# Reading a minibinder interface on a halobacterial phosphatase

A phenylalanine closes the target's chain, and in the starting model it lies against the second helix of a 76-residue minibinder. The target is a low molecular weight phosphatase family protein from Halobacteria, and the site includes both its hydrophobic tail and several acidic residues.

Target sequence: MIANNNIRLDFVCVHNAGRSQMAAAFAERERSKRGLEELVEIHSGGTEPADAVHEEVVEAMAEVGIDIAGRTPKWVAELEQLENSDYLVTMGCSIMQFDPAQYGVESHEWDLVNPDGQDMDTVRDVRDEIEARVETLFDEIERLVEEEQTNTDSSSGLITSIRDSLSF

Starting binder: SLTLKEQALQVGRYIKRNMPRALAERLVDKLIAYVERSIQAGDERRLRRELREIPYAGENEPPEETGAFAEEVLNQ

Backbone model:
């Protein structure tokens, strides 16, 4: 097993056919725009996955130049090693028997309307809100990356503290 | 959430509790060096992911192989 050092984002909603698909797609665009492809992994899943991405969602995303028609919803259980997530975003669901705080996973609950069965104005509003929240998340990720590249002093104090606590 | 310090101490205490003293001393030294090396290389996420696995994998080892997985990880 080889662990990697990528920042891992997991987006989860009920069907993986609306909110989490839009979030993953916007995250992929932000990742590309910011040059973070080598550093950021993006995954999505659903607690009760649908058979396909909702047609209204496909249309709303096409309006902003993003094609998600061919994406296949998948079950959240297929997201292997979710304890290795750095940012877990849930949208209208809970992941059973998983406590993000136990593993140091930063969790966000985005209280967003489920776009399934809604008119297109509602779908567009959800799309635009997700886009804005993803942009804010990537602003934080860029700060994290910049801090990691410039932080050289904290290791000596940390190492001394660990050595002292584990002394024989 | 657990800080990196807390994760490293969890592993170190696991080593001290479950292994003979000579082995535990050696593996604690390797743990500290591995943490330092990983931070200097900018590999903190990989480090945290690997540290999380050591107690779990070790508890599933045969008795005659206690510490084998920890040693494998910490020798990288």
């Amino acid at each position: 097993m080889i662990a990697n050092n990528n920042i891992r984002l997991d987006f989860v909603c009920v069907h993986n056919a609306g909110r989490s698909q839009m979030a993953a797609a916007f995250a992929e665009r932000e990742r590309s725009k910011r040059g973070l492809e080598e550093l950021v992994e993006i995954h999505s899943g659903g607690t009760e996955p649908a058979d396909a991405v909702h047609e209204e969602v496909v249309e709303a995303m096409a309006e902003v130049g993003i094609d998600i028609a061919g994406r296949t919803p998948k079950w959240v259980a297929e997201l292997e090693q979710l304890e290795n997530s750095d940012y877990l975003v849930t949208m209208g669901c809970s992941i059973m028997q998983f406590d993000p705080a136990q593993y140091g996973v930063e969790s966000h609950e985005w209280d967003l309307v489920n776009p399934d069965g809604q008119d297109m104005d509602t779908v567009r509003d959800v799309r635009d809100e997700i886009e804005a929240r993803v942009e804010t998340l990537f602003d934080e990720i860029e700060r994290l990356v910049e801090e990691e590249q410039t932080n050289t002093d904290s290791s000596s104090g940390l190492i001394t503290s660990i050595r002292d606590s584990l002394s024989f | 959430s657990l800080t990196l310090k807390e994760q490293a101490l969890q592993v170190g205490r696991y080593i001290k509790r479950n292994m003979p003293r000579a082995l535990a001393e050696r593996l604690v030294d390797k743990l500290i060096a591995y943490v330092e090396r990983s931070i200097q290389a900018g590999d903190e996420r990989r480090l945290r992911r690997e540290l999380r696995e050591i107690p779990y994998a070790g508890e599933n080892e045969p008795p005659e192989e206690t510490g084998a997985f920890a040693e494998e990880v910490l020798n990288q």

All structures and binding outcomes here are computed predictions, not measurements. Each mutant is made from, and compared with, the best design so far, called the reference.

## Helix 3 and the target's C-terminal helix

Problem: What does Glu44Gln, in binder helix 3, do to the starting design?

Solution: Predicted binding is stronger. Glu44 only grazes target Asn5, whereas Gln44 rests against target Glu148 and hydrogen-bonds to its backbone and to target Asn151 and Thr152. Removing a negative charge probably eases the approach to this acidic helix.

The binder also shifts: its Ser1 gains hydrogen bonds to target Glu106 and Glu140, while its Gly42 and Arg45 lose backbone hydrogen bonds to target Asn5. Glu44Gln is carried forward.

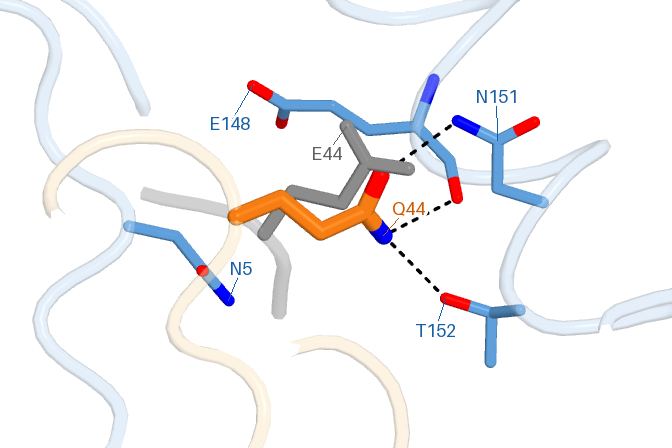
Glu44Gln, with the old side chain gray, the new one orange, and target Asn5, Glu148, Asn151 and Thr152 blue. The close-ups each come from a single predicted structure, whose polar contacts are dashed; a bond that most other predictions lack is treated as absent in the text.

Problem: How does Gln44Gly fare at the same position?

Solution: The modelled interface deteriorates sharply, and the binder cannot be placed reliably. Glycine has no side chain to reach target Glu148, Asn151 or Thr152, and it may also loosen the helix. Being uncharged is evidently not enough here.

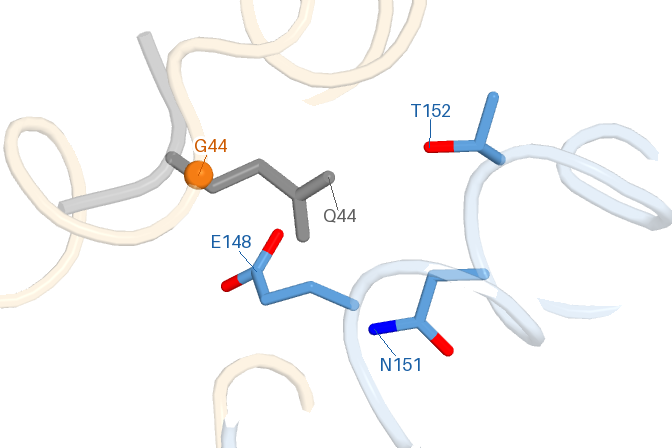
Gln44Gly beside target Glu148, Asn151 and Thr152.

Problem: One turn along the binder helix, what follows from Arg48Tyr?

Solution: Predicted binding is about the same. Arg48 lies against target Leu144, while Tyr48 merely brushes target Asp86. Binder Ser1 rearranges, losing its bond to target Glu140 but meeting Asp86 and Tyr87, and binder Leu4 loses its backbone bond to target Glu147. Gains and losses may cancel. The reference keeps Arg48.

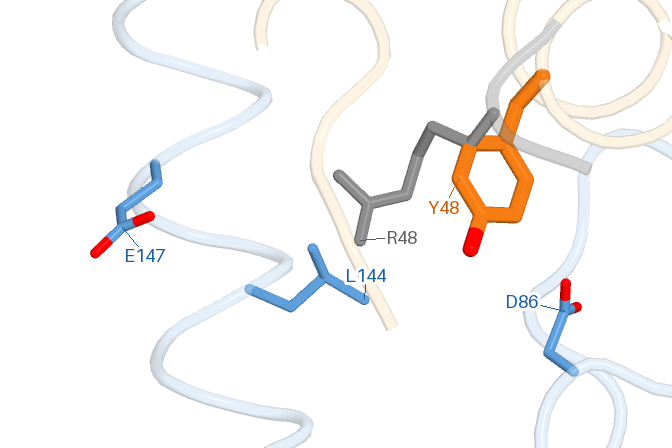
Arg48Tyr with target Asp86, Leu144 and Glu147.

## Helices 1 and 2 along the target's tail

Problem: In binder helix 1, what is the effect of Leu9Gly?

Solution: This mutant is expected to be a much weaker binder. Leu9 nestles against target Ile162, Ser165 and Leu166, and with glycine no dependable bound arrangement emerges. Lost hydrophobic packing and a more flexible helix are both plausible causes.

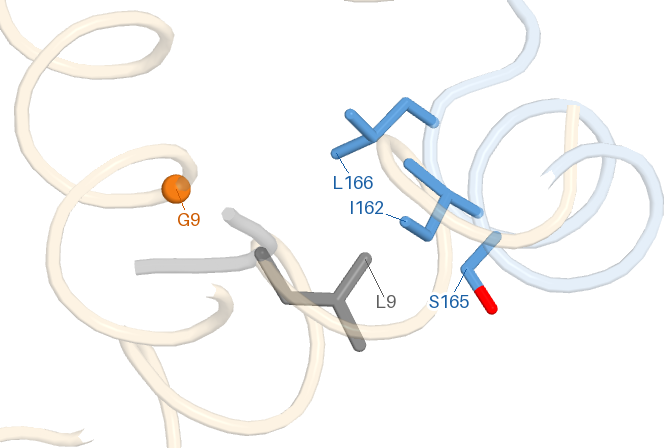
Leu9Gly laid onto the reference pose, with target Ile162, Ser165 and Leu166.

Problem: What about Leu9Val?

Solution: The modelled interaction is essentially unchanged. Valine still meets target Ile162 and Ser165, though it no longer reaches Leu166. Elsewhere, binder Lys5 gains packing against target Ser161 and Ile162, and binder Tyr56 loses its contacts with target Asp99, Ala101 and Gln102. A smaller hydrophobic side chain seems sufficient at position 9, but brings no advantage, so Leu9 stays.

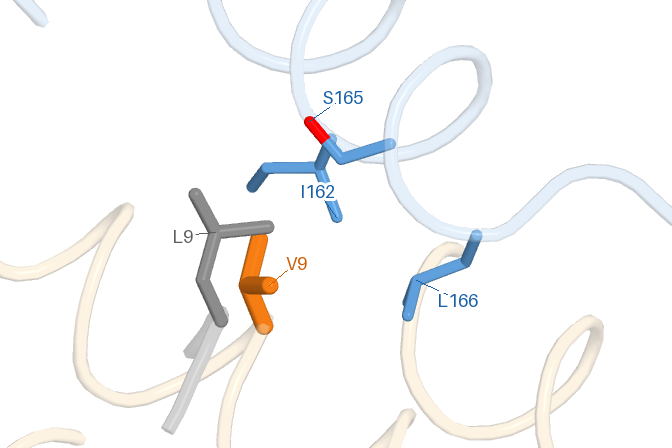
Leu9Val beside target Ile162, Ser165 and Leu166.

Problem: How does the interface respond to Val28Ile in binder helix 2?

Solution: The calculation strongly disfavors it. Val28 sits against target Leu166 and the terminal Phe168. Isoleucine adds just a methylene group, yet the mutant has no trustworthy pose. The space may be too tight for extra bulk, although no particular clash can be established.

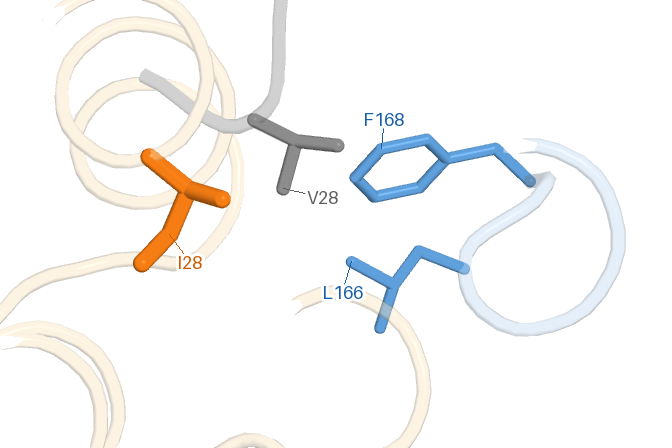
Val28Ile laid onto the reference pose, with target Leu166 and Phe168.

## Helix 3 and the target surface from Glu83 to Glu106

Problem: What happens with Tyr56Gln, farther along binder helix 3?

Solution: Predicted binding holds roughly steady. Tyr56 hydrogen-bonds to target Asp99 and leans on Ala101 and Gln102, while glutamine makes only glancing contact with Ala101. The contacts do not explain why this loss costs so little. Tyr56 is retained.

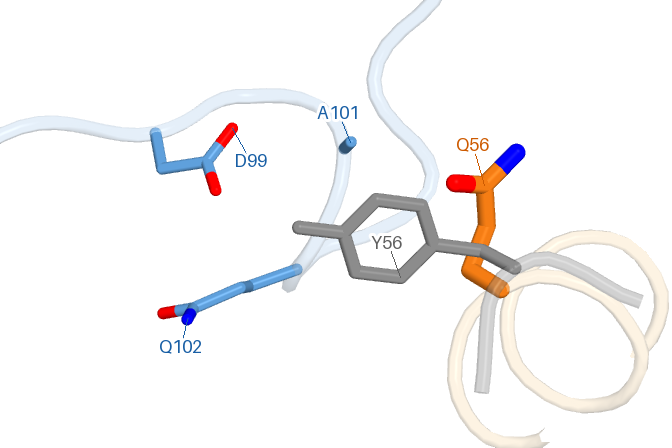
Tyr56Gln with target Asp99, Ala101 and Gln102.

Problem: What does the charge reversal Arg52Asp do in the same helix?

Solution: The modelled interaction gets far weaker. Arg52 lies against target Gly104 and hydrogen-bonds to its backbone; the mutant cannot be positioned with confidence. Aspartate is short and its side chain cannot donate that bond. Its negative charge probably also suits this acidic surface poorly.

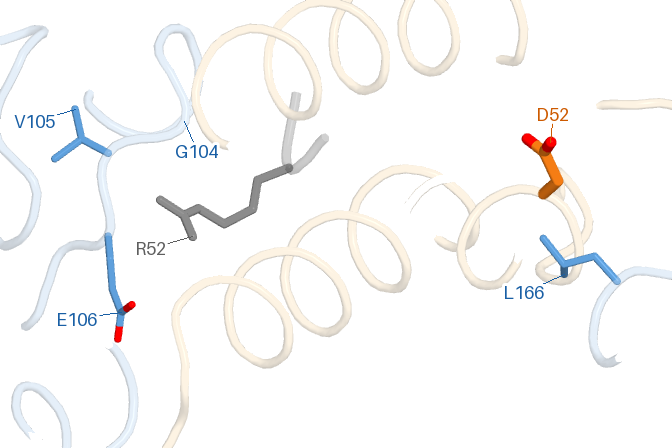
Arg52Asp laid onto the reference pose, with target Gly104, Val105, Glu106 and Leu166.

Problem: One turn earlier, how does Arg49Tyr compare with the reference?

Solution: Predicted binding is much weaker. Arg49 forms a salt bridge with target Asp86 and touches Gly104, and tyrosine keeps only the Gly104 contact. Binder Glu53 also parts from target Tyr103, and binder Tyr56 loses its hydrogen bond to target Asp99. A rigid, neutral ring seems a poor replacement for a flexible cation here.

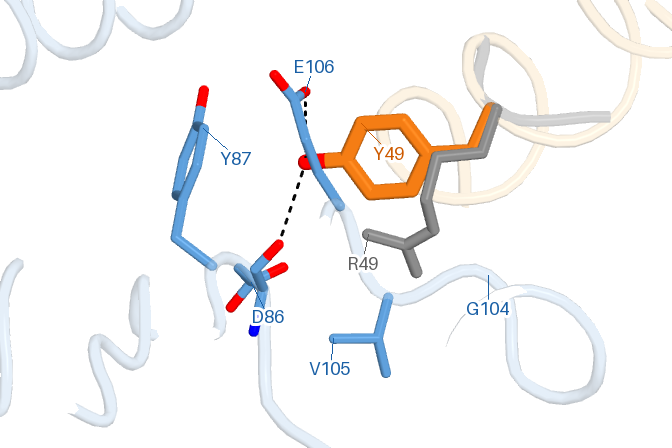
Arg49Tyr, with the old binder laid onto the new pose, near target Asp86, Tyr87, Gly104, Val105 and Glu106.

Problem: What about Arg49Lys?

Solution: The modelled interface improves. Lysine keeps the contact with target Gly104 and, in place of the Asp86 salt bridge, hydrogen-bonds to the backbone of target Glu83, Asn84 and Ser85. That salt bridge is therefore dispensable in the model. The compact ammonium group probably fits among the backbone carbonyls while preserving the positive charge. Lys49 joins Gln44 in the reference.

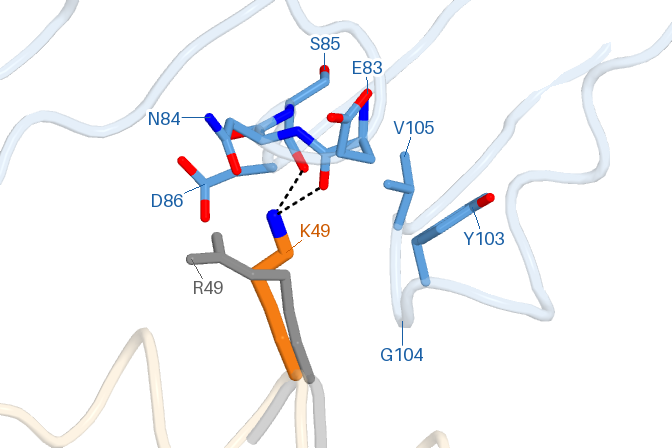
Arg49Lys with target Glu83 through Asp86 and Tyr103 through Val105.

## Around target Phe168 and Tyr103

Problem: Back in binder helix 2, what comes of Glu25Leu?

Solution: The mutation is heavily disfavored by the calculation. Glu25 rests against target Phe168, and with leucine the binder finds no reliable placement. Leucine might seem a natural partner for an aromatic ring, but glutamate's particular reach and shape may matter more. The contact alone does not explain so large a loss.

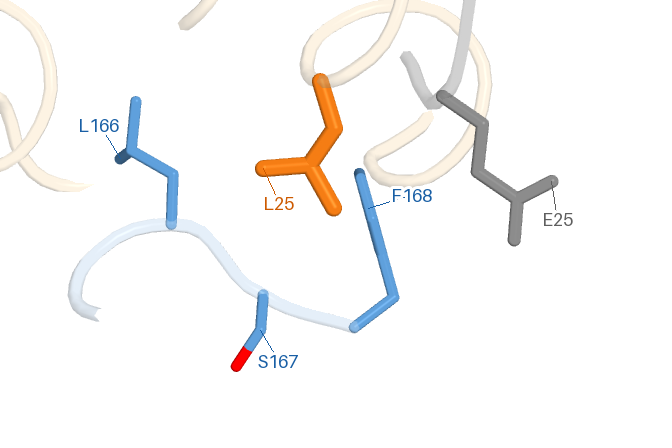
Glu25Leu laid onto the reference pose, with target Leu166, Ser167 and Phe168.

Problem: In binder helix 3, what is the result of Tyr56Lys?

Solution: A far weaker binder is expected. Tyr56 hydrogen-bonds to target Asp99 and lies across Asp99, Ala101 and Gln102. Lysine could in principle pair with the aspartate, but no credible complex is predicted. A positive charge apparently cannot replace the ring's packing and its hydroxyl.

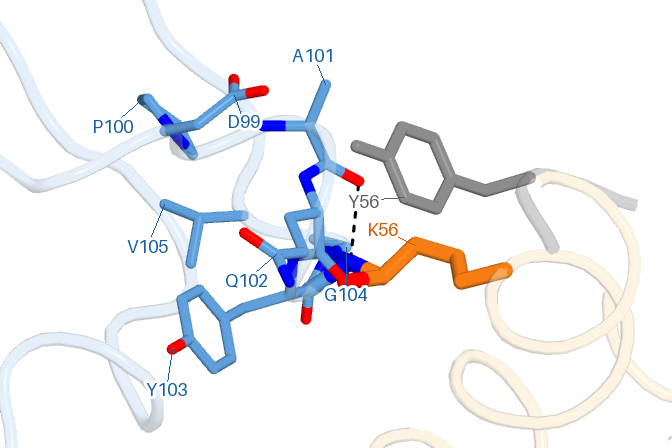
Tyr56Lys beside the target stretch from Asp99 to Val105.

Problem: How does Tyr56Gln fare in the reference that carries Lys49?

Solution: Predicted binding is weaker. Gln56 touches target Ala101 but loses Asp99 and Gln102, while binder Arg45 gains a hydrogen bond to the backbone of target Asn6. The same mutation was neutral alongside Arg49, which suggests that the tyrosine's value depends on the rest of the helix. Tyr56 stays.

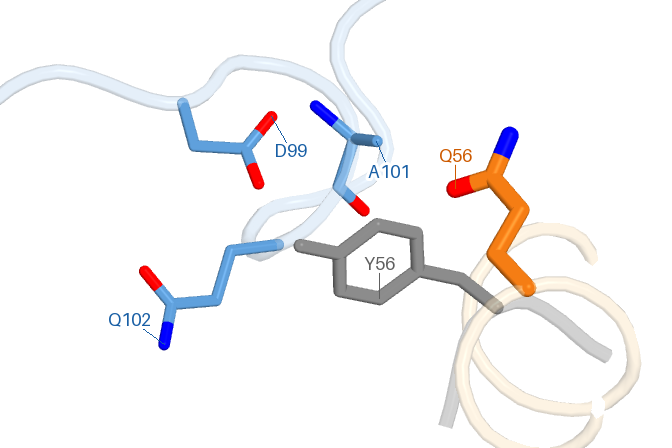
Tyr56Gln near target Asp99, Ala101 and Gln102.

Problem: What does Glu25Asp do in binder helix 2?

Solution: The modelled interface deteriorates greatly, leaving the pose uncertain. Aspartate keeps the charge but is shorter, and may not reach target Phe168 as Glu25 does. Taken with the leucine mutant, this suggests that neither charge nor hydrophobicity alone reproduces what glutamate supplies.

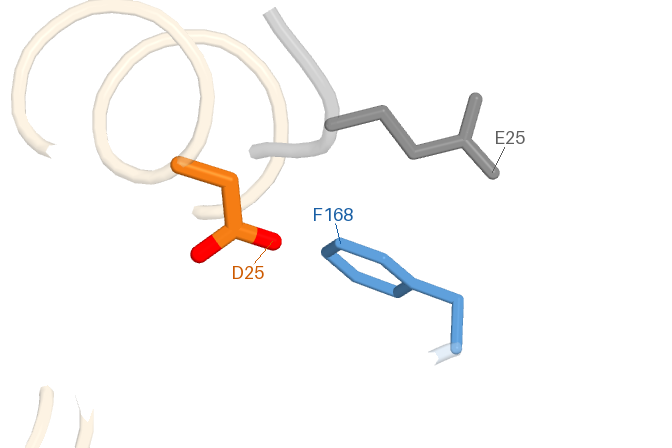
Glu25Asp laid onto the reference pose, with target Phe168.

Problem: What is the effect of Glu53Met in binder helix 3?

Solution: The modelled interaction gets stronger. Both side chains lie against target Tyr103. Binder Lys49 gains contact with target Val105, while binder Ile39 loses contact with target Ser155. Methionine probably suits the aromatic ring better, and it also removes a negative charge near an acidic surface; this mutant cannot separate the two effects. Glu53Met is kept.

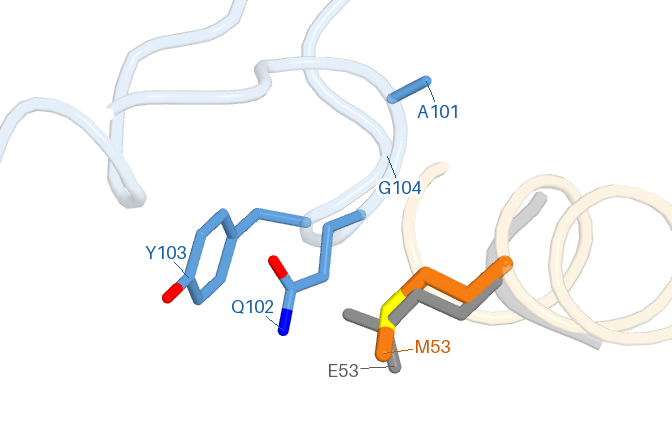
Glu53Met with target Ala101, Gln102, Tyr103 and Gly104.

## The whole interface

The best design of the series combines Glu44Gln, Arg49Lys and Glu53Met. Its predicted binding is far stronger than that of the starting design, and its interface is modelled with confidence.

Final binder: SLTLKEQALQVGRYIKRNMPRALAERLVDKLIAYVERSIQAGDQRRLRKELRMIPYAGENEPPEETGAFAEEVLNQ

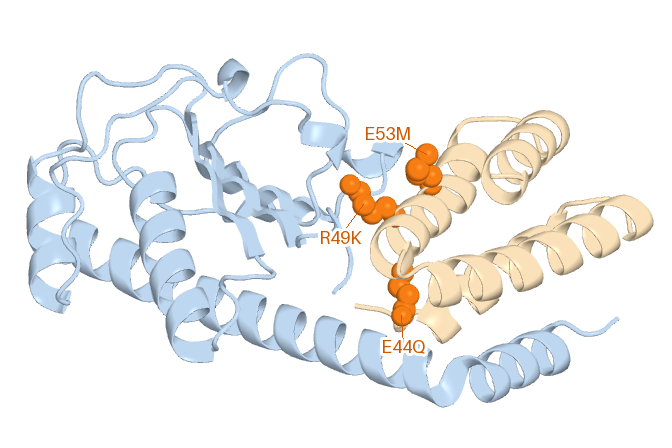
The final complex, with the target pale blue, the binder pale orange, and the side chains changed by Glu44Gln, Arg49Lys and Glu53Met as orange spheres.

Along the target's tail, the predictions favor closely fitted packing: leucine or valine at binder position 9, valine at 28, and glutamate at 25 against target Phe168.

On binder helix 3, they favor a neutral hydrogen-bonding amide at 44, lysine at 49 and arginine at 52 to engage the target's backbone, methionine at 53 against target Tyr103, and tyrosine at 56. Position 48 accepts either arginine or tyrosine.

The calculations argue against glycine at binder positions 9 and 44, the bulkier isoleucine at 28, leucine or aspartate at 25, tyrosine at 49 and lysine at 56, as well as glutamine at 56 once Lys49 is present. Acidic side chains are also disfavored at 44, 52 and 53, where the binder faces an already acidic target.